Researcher: The target is an anti-anti-sigma factor from Cryptosporangium, and the site is a face of beta strands with its adjoining loops.

Target sequence: MDDVSAAAVTGPVQWVRSDQLLLVWVRGAVDPAQADLLEQVVEVAAPDDRIVLDLTAVTFFGSAGLKFLATLGRRVDRPVVISGLPDFVRTVLVRTGMHALVSLPTR

Starting nanobody: EVQLVESGGGLVQPGGSLRLSCAASGGTSDIDVRGWFRQAPGKEREFVAAIDVDDGNTAYADSVKGRFTISADNSKNTAYLQMNSLKPEDTAVYYCAKVEYGRKWDWGQGTLVTVSS

Backbone model:
């Protein structure tokens, strides 16, 4: 049973969900150490959610981050809206083709 | 291109009510999420409420659930935050925000709300 009462957990992955609106903030390194927290976000997401994902404070984005976005993007019917990200993350997403699954802000 | 102007802040007694408004100009999209955030002195900016203007779905921080209501009036391109049962802990500068397809969060200048015990 997920904690869906808008669990604003302090730490590197925070999220709030009510109705079909899910907001997510990720900070710091996105690596295997964060896998459980990222999996919680995937588990709480529903197919018709509007997801806004803020990656502005991310400092590292490796294969765990790519897996997270791919899994999340396949789970939902609407494109995940990236509301902010560092340039290096944008480069990774474009080079790997992940821009097809998400809405990237213009530079 | 997107400009956001908050209004409605002020001084209010505990238990009182205020309604904040956020008028937007510029930007148009099928995706339109409006939010309110707040920042108390010495603290980080924190999420308060958000609304997906297209379908009316909302999200609230636990600290404001049941007391605050976010809404939107598409004809005026304006989002509102009705704040009831205000507490001294609600004292902060309140910022409205907007994100749409292909854009980062856009932010207003902020409006001060003071709840004096």
């Amino acid at each position: 049973m997920d904690d869906v009462s808008a669990a604003a957990v302090t730490g590197p992955v925070q999220w709030v969900r009510s109705d079909q609106l899910l907001l997510v903030w990720v900070r710091g390194a996105v690596d295997p150490a964060q896998a459980d927290l990222l999996e919680q976000v995937v588990e709480v997401a529903a197919p018709d959610d509007r997801i806004v994902l803020d990656l502005t404070a991310v400092t590292f984005f490796g294969s765990a981050g790519l897996k997270f976005l791919a899994t999340l993007g396949r789970r939902v019917d609407r494109p995940v809206v990236i509301s902010g990200l560092p340039d290096f993350v944008r480069t990774v997403l474009v080079r790997t083709g992940m821009h097809a699954l998400v809405s990237l802000p213009t530079r | 291109e997107v400009q956001l102007v908050e209004s409605g802040g002020g001084l209010v007694q505990p238990g009182g009510s205020l309604r904040l408004s956020c008028a937007a100009s510029g930007g148009t999209s099928d995706i339109d999420v409006r939010g309110w955030f707040r920042q108390a002195p010495g603290k980080e900016r924190e999420f308060v409420a958000a609304i997906d203007v297209d379908d009316g779905n909302t999200a609230y921080a636990d600290s404001v659930k049941g007391r605050f209501t976010i809404s939107a009036d598409n004809s005026k391109n304006t989002a509102y935050l009705q704040m009831n049962s205000l507490k001294p802990e609600d004292t902060a500068v309140y910022y409205c925000a907007k994100v749409e397809y292909g854009r980062k969060w856009d932010w207003g200048q902020g409006t001060l709300v003071t709840v004096s015990s």

Modeller: Every structure and outcome here is predicted, with no binding measurements behind it. Numbering is sequential along each chain, not by an antibody scheme. Each mutant is compared with its parent, the best design so far.

Researcher: Could arginine in place of the binder's Ile31 weaken the interaction?

Modeller: Yes, it is predicted to weaken it greatly. In CDR1, Ile31 rests against the target's Arg50 and Val81, whereas the mutant cannot be placed reliably. A charge presumably suits that packing site poorly.

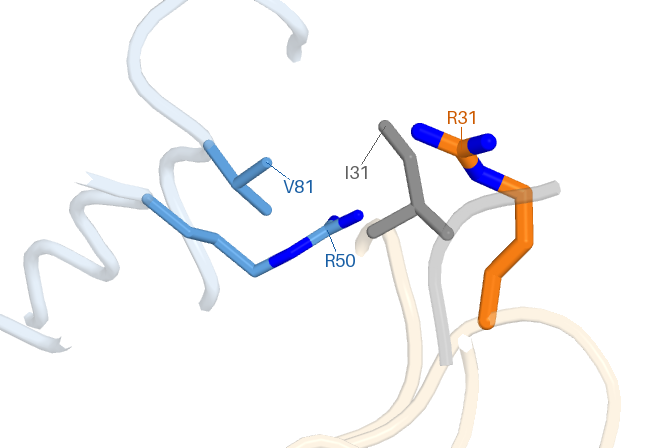
Arginine (orange) in place of Ile31 (gray), with the target's Arg50 and Val81 in blue. Throughout, dashed lines are the polar contacts of just the one model drawn; the text counts only contacts that most of the models share.

Researcher: Does threonine in place of Gly102, in CDR3, gain or lose affinity?

Modeller: It loses a great deal of predicted affinity. Glycine's backbone hydrogen-bonds to the target's Ser103 and Thr106. Threonine bonds only to Thr106, and the binder's Lys104 comes off the target's Pro105. Branching so near the backbone may distort the loop.

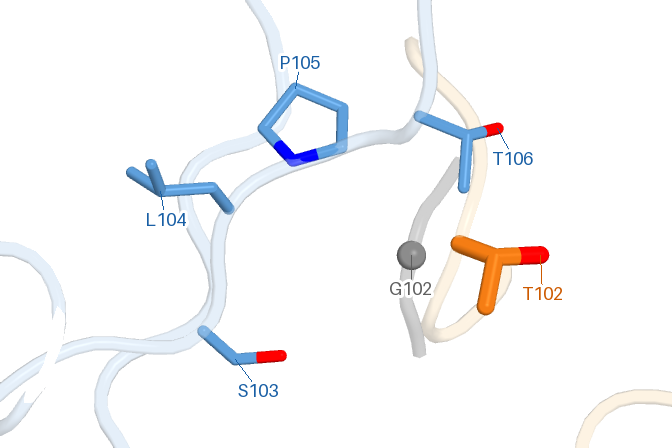
Threonine in place of Gly102, with target residues Ser103 to Thr106.

Researcher: Is leucine in place of Lys104 tolerated without loss of affinity?

Modeller: No, a large loss is expected. This CDR3 lysine lies against the target's Pro105, and with leucine no convincing complex emerges. Leucine could in principle pack on proline too, so that contact alone doesn't explain it.

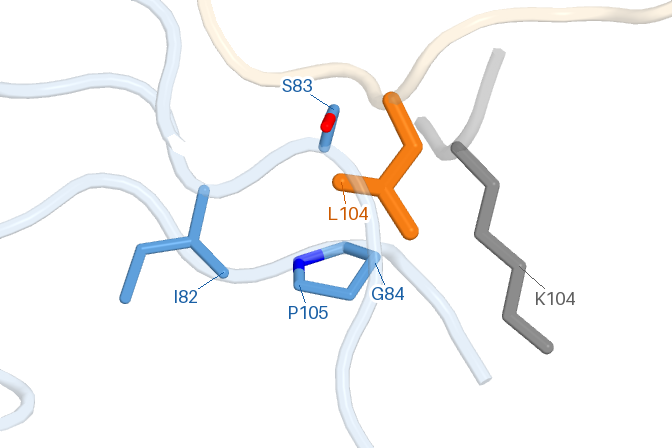
Leucine in place of Lys104, with the target's Ile82, Ser83, Gly84 and Pro105.

Researcher: Could isoleucine in place of Arg103, also in CDR3, weaken binding?

Modeller: Yes, severely, according to the prediction. Arg103 only grazes the target's Ile82, Ser83 and Pro105, yet the mutant's position on the target is uncertain. Such light contacts don't account for the effect.

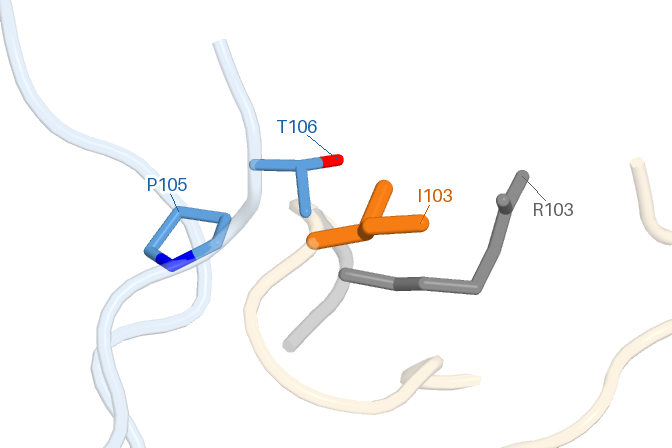
Isoleucine in place of Arg103, overlaid on the parent's pose, with the target's Pro105 and Thr106.

Researcher: Explain whether arginine in place of Gly102 gains or loses affinity.

Modeller: It gains predicted affinity and becomes the parent. Arginine keeps glycine's backbone bonds to the target's Ser103 and Thr106 and adds packing against Thr106. Elsewhere, the binder's Val33 settles against the target's Arg50 and Val52, and the binder's Asp52 against Arg50. Unlike threonine, arginine is unbranched near the backbone, which may let it add contact without disturbing the loop.

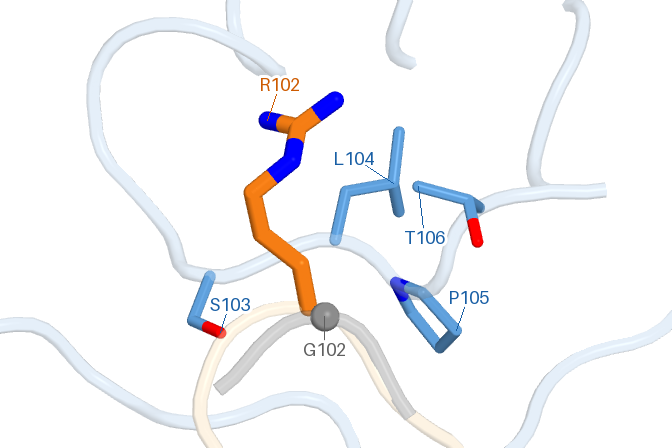
Arginine in place of Gly102, with target residues Ser103 to Thr106.

Researcher: Is tyrosine in place of Arg103 tolerated?

Modeller: No, computed affinity falls. Arginine brushes the target's Ile82, Ser83 and Pro105, and tyrosine touches Ile82, Pro105 and Thr106 just as lightly. The binder's Arg102 even gains a backbone bond to Thr106, so the contacts leave the loss unexplained.

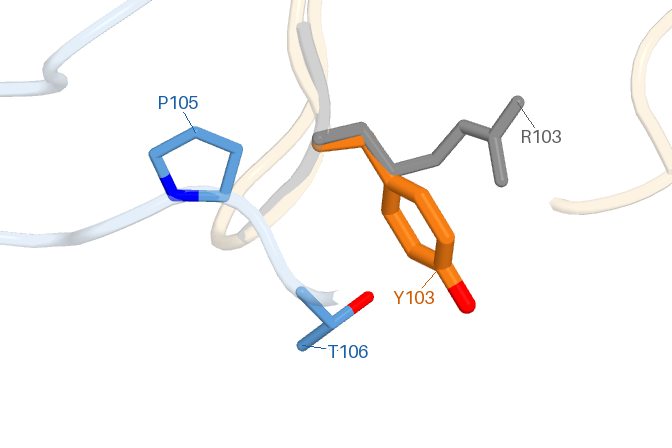
Tyrosine in place of Arg103, with the target's Pro105 and Thr106.

Researcher: Could asparagine in place of Tyr101 weaken the interaction?

Modeller: Yes, it is expected to be much weaker. This CDR3 tyrosine leans on the target's Ser103, while asparagine hydrogen-bonds to it. The binder's Arg102 gains a backbone bond to the target's Thr106, but its Val33 leaves the target's Val52. The ring's broad surface seems worth more than the new bonds.

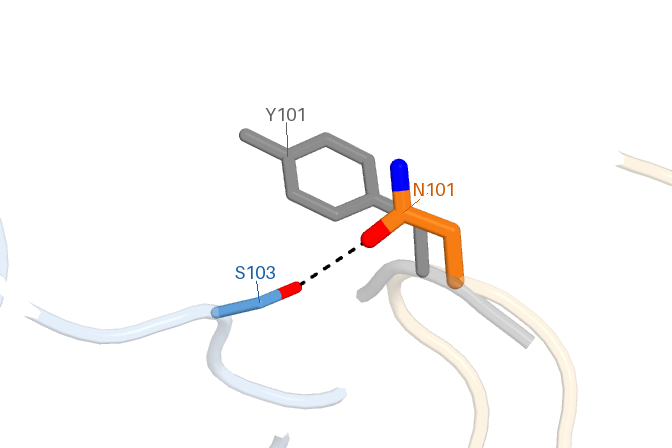
Asparagine in place of Tyr101, with the target's Ser103.

Researcher: Does lysine in place of Asp55, in CDR2, gain or lose affinity?

Modeller: Neither; predicted affinity is about the same, and the parent stays. A salt bridge to the target's Arg78 gives way to packing against it, with like charges close together. The binder's Asp52 loses its bridge to the target's Arg50, and its Asn57 trades a hydrogen bond to the target's Gln20 for one to the Asp19 backbone. The Asp55 bridge appears dispensable, or the new contacts compensate.

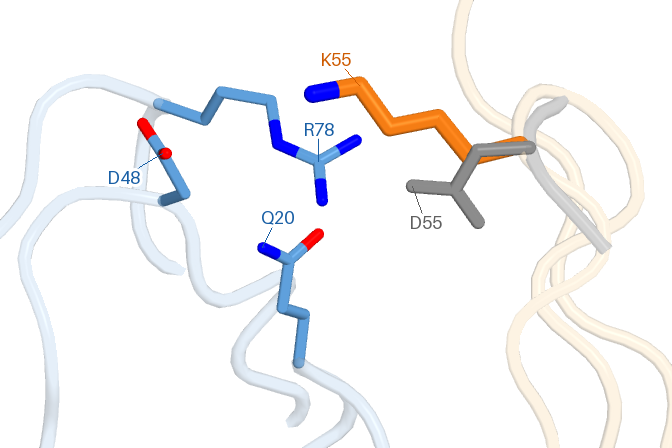
Lysine in place of Asp55, with the target's Gln20, Asp48 and Arg78.

Researcher: Is serine in place of Asp52 tolerated without loss of affinity?

Modeller: No, a loss is predicted. This CDR2 aspartate packs against the target's Arg50 and forms salt bridges with it and Arg78. Serine merely skims the target's Leu21 and Arg50, suggesting that negative charge matters more here than at position 55.

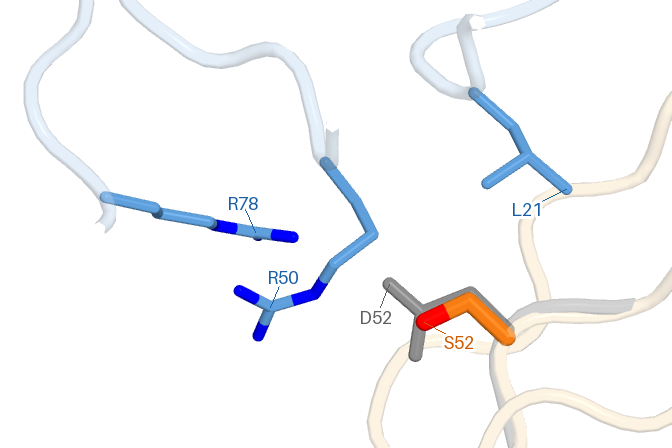
Serine in place of Asp52, with the target's Leu21, Arg50 and Arg78.

Researcher: Could serine in place of Tyr101 weaken binding?

Modeller: Yes, modelled binding weakens sharply. Packing on the target's Ser103 again becomes a hydrogen bond, and the binder's Val33 and Asp52 lose their packing on the target's Val52 and Arg50, respectively. As with asparagine, a small polar group apparently cannot replace the ring.

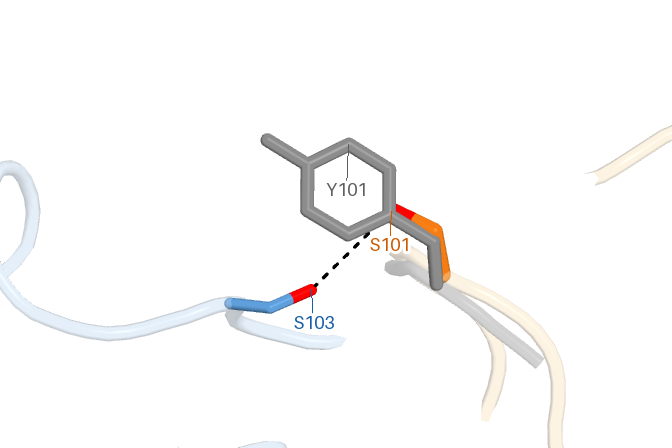
Serine in place of Tyr101, with the target's Ser103.

Researcher: Explain whether asparagine in place of Ala59 gains or loses affinity.

Modeller: It is predicted to lose heavily. Ala59, in CDR2, sits against the target's Leu21, and the mutant finds no dependable binding arrangement. A larger, polar side chain probably fits badly against that hydrophobic surface.

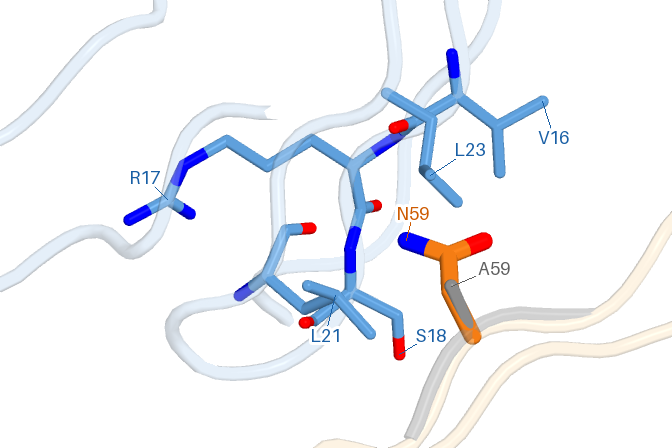
Asparagine in place of Ala59, overlaid on the parent's pose, with the target's Val16, Ser18, Leu21 and Leu23.

Researcher: Is phenylalanine in place of Trp105 tolerated?

Modeller: No, expected affinity drops steeply. This CDR3 tryptophan covers the target's Leu23, Val52 and Ser83, and hydrogen-bonds to Ser83 through both backbone and side chain. With phenylalanine, the complex is poorly defined. Its smaller ring lacks a hydrogen-bond donor and probably cannot reproduce the indole's fit.

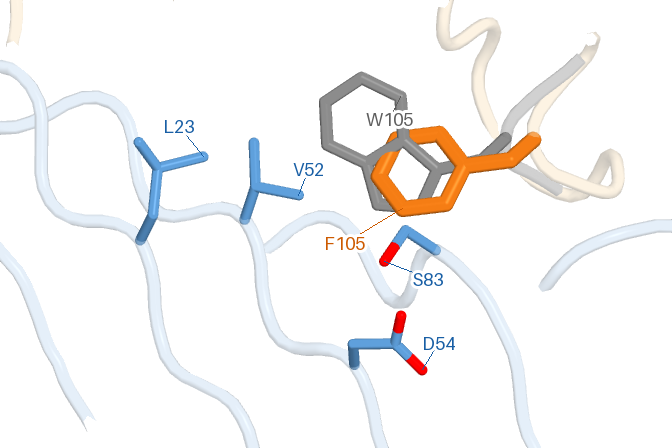
Phenylalanine in place of Trp105, overlaid on the parent's pose, with the target's Leu23, Val52, Asp54 and Ser83.

Researcher: Could serine in place of Asn57, in CDR2, weaken the interaction?

Modeller: Unlikely; it is predicted to strengthen it, and joins Arg102 in the parent. Serine keeps asparagine's packing on the target's Asp19 and Gln20 and its hydrogen bond to Gln20, and also bonds to the Gln20 backbone. The binder's Thr58 gains a backbone bond to Asp19, though its Ala59 leaves the target's Leu21. The shorter side chain may let the loops sit closer.

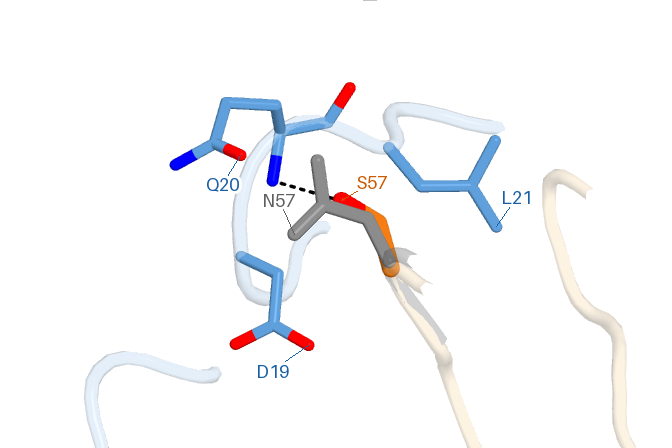
Serine in place of Asn57, with the target's Asp19, Gln20 and Leu21.

Researcher: On this parent, does tyrosine in place of Arg103 gain or lose affinity?

Modeller: It loses predicted affinity, this time by a wide margin. Where arginine makes only glancing contacts, tyrosine packs against and hydrogen-bonds to the target's Arg107. The binder's Thr58 and Arg102 add bonds to the target's Asp19 and Thr106, while its Asp52 stops packing on the target's Arg50. These changes, mostly gains, don't explain the result.

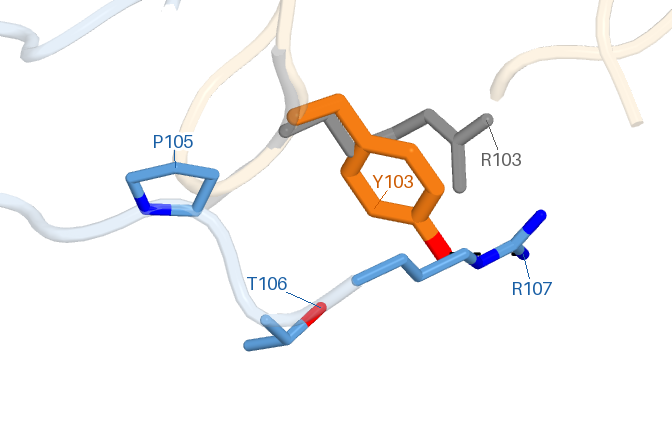
Tyrosine in place of Arg103, with the target's Pro105, Thr106 and Arg107.

Researcher: Is tyrosine in place of Asp30 tolerated without loss of affinity?

Modeller: Yes, and predicted affinity even improves, so it is carried forward. This CDR1 aspartate has no lasting contact with the target, and tyrosine just reaches the target's Pro79. Aromatic rings often pair well with proline, but so faint a touch leaves the cause uncertain.

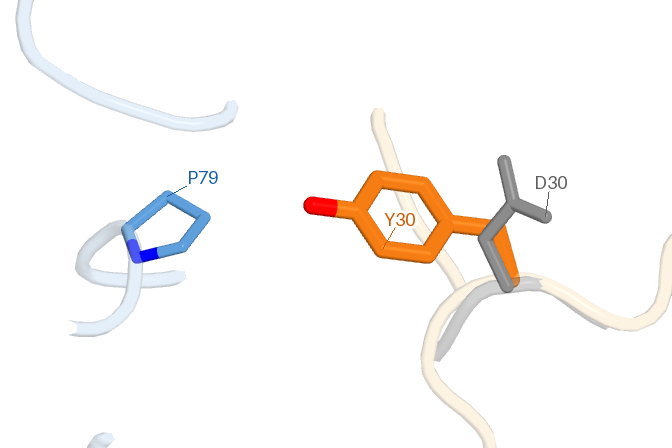
Tyrosine in place of Asp30, with the target's Pro79.

Researcher: Could tyrosine in place of Trp105 weaken binding?

Modeller: Yes, a major weakening is predicted. In this parent, tryptophan lies on the target's Val52 and Ser83 and hydrogen-bonds to Ser83, while the mutant has no trustworthy placement. Tyrosine can donate a hydrogen bond, so the indole's size and geometry seem to be what matters.

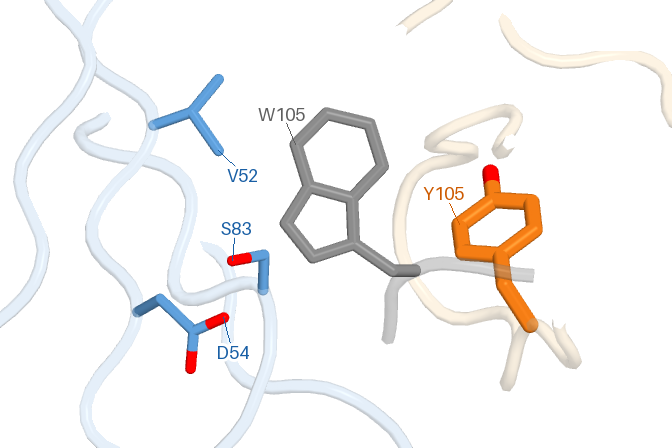
Tyrosine in place of Trp105, overlaid on the parent's pose, with the target's Val52, Asp54 and Ser83.

Researcher: Explain whether aspartate in place of Ile31 gains or loses affinity.

Modeller: It loses much of its computed affinity. Aspartate still packs on the target's Arg50 and adds a salt bridge to it, and the binder's Thr58 gains a hydrogen bond to the target's Asp19. But isoleucine's contact with the target's Val81 is gone. Since either charge fares badly here, hydrophobic packing is the likely requirement.

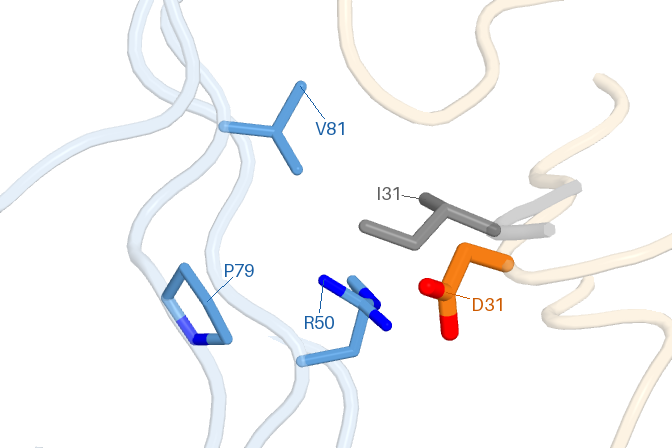
Aspartate in place of Ile31, with the target's Arg50, Pro79 and Val81.

Researcher: Which design is best overall?

Modeller: The one with tyrosine in place of Asp30, serine in place of Asn57 and arginine in place of Gly102. It is predicted to bind far better than the start, with a confidently modelled interface.

Its sequence: EVQLVESGGGLVQPGGSLRLSCAASGGTSYIDVRGWFRQAPGKEREFVAAIDVDDGSTAYADSVKGRFTISADNSKNTAYLQMNSLKPEDTAVYYCAKVEYRRKWDWGQGTLVTVSS

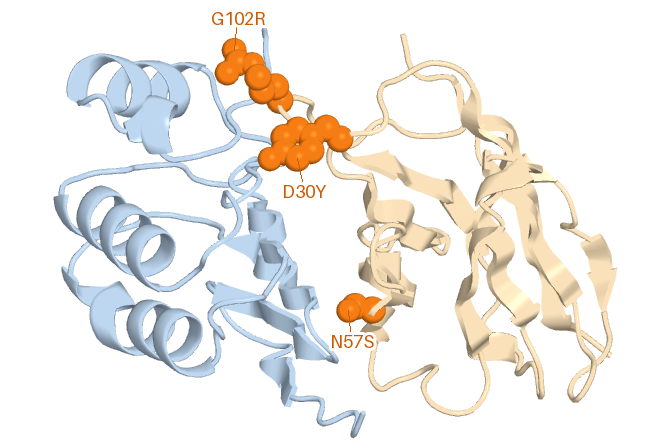
The final complex, with the target pale blue, the binder pale orange and the substituted side chains as orange spheres.

Researcher: What does this target want from a binder?

Modeller: The predictions favor hydrophobic packing across the strands, with polar contacts around it. The binder's Trp105 and Val99 cover the target's Val52 and Ser83, while its Ile31 and Val33 cover Arg50, Val52 and Val81. Framework Phe37 and Phe47 meet the target's Trp25, though no mutant tests them.

In CDR3, they favor tryptophan at 105, the tyrosine ring at 101, and arginine at 102, which adds packing while keeping the backbone bonds. Arg103 and Lys104 are best kept, for unclear reasons. In CDR2, they favor an acid at 52 facing the target's arginines, a small hydrogen-bonding residue at 57 and alanine at 59, while 55 tolerates charge reversal. In CDR1, tyrosine is preferred to aspartate at 30.

They disfavor charge at 31, asparagine at 59, small polar residues at 101, threonine at 102 and smaller rings at 105. At 31 and 101 especially, a new salt bridge or hydrogen bond is not predicted to make up for lost packing.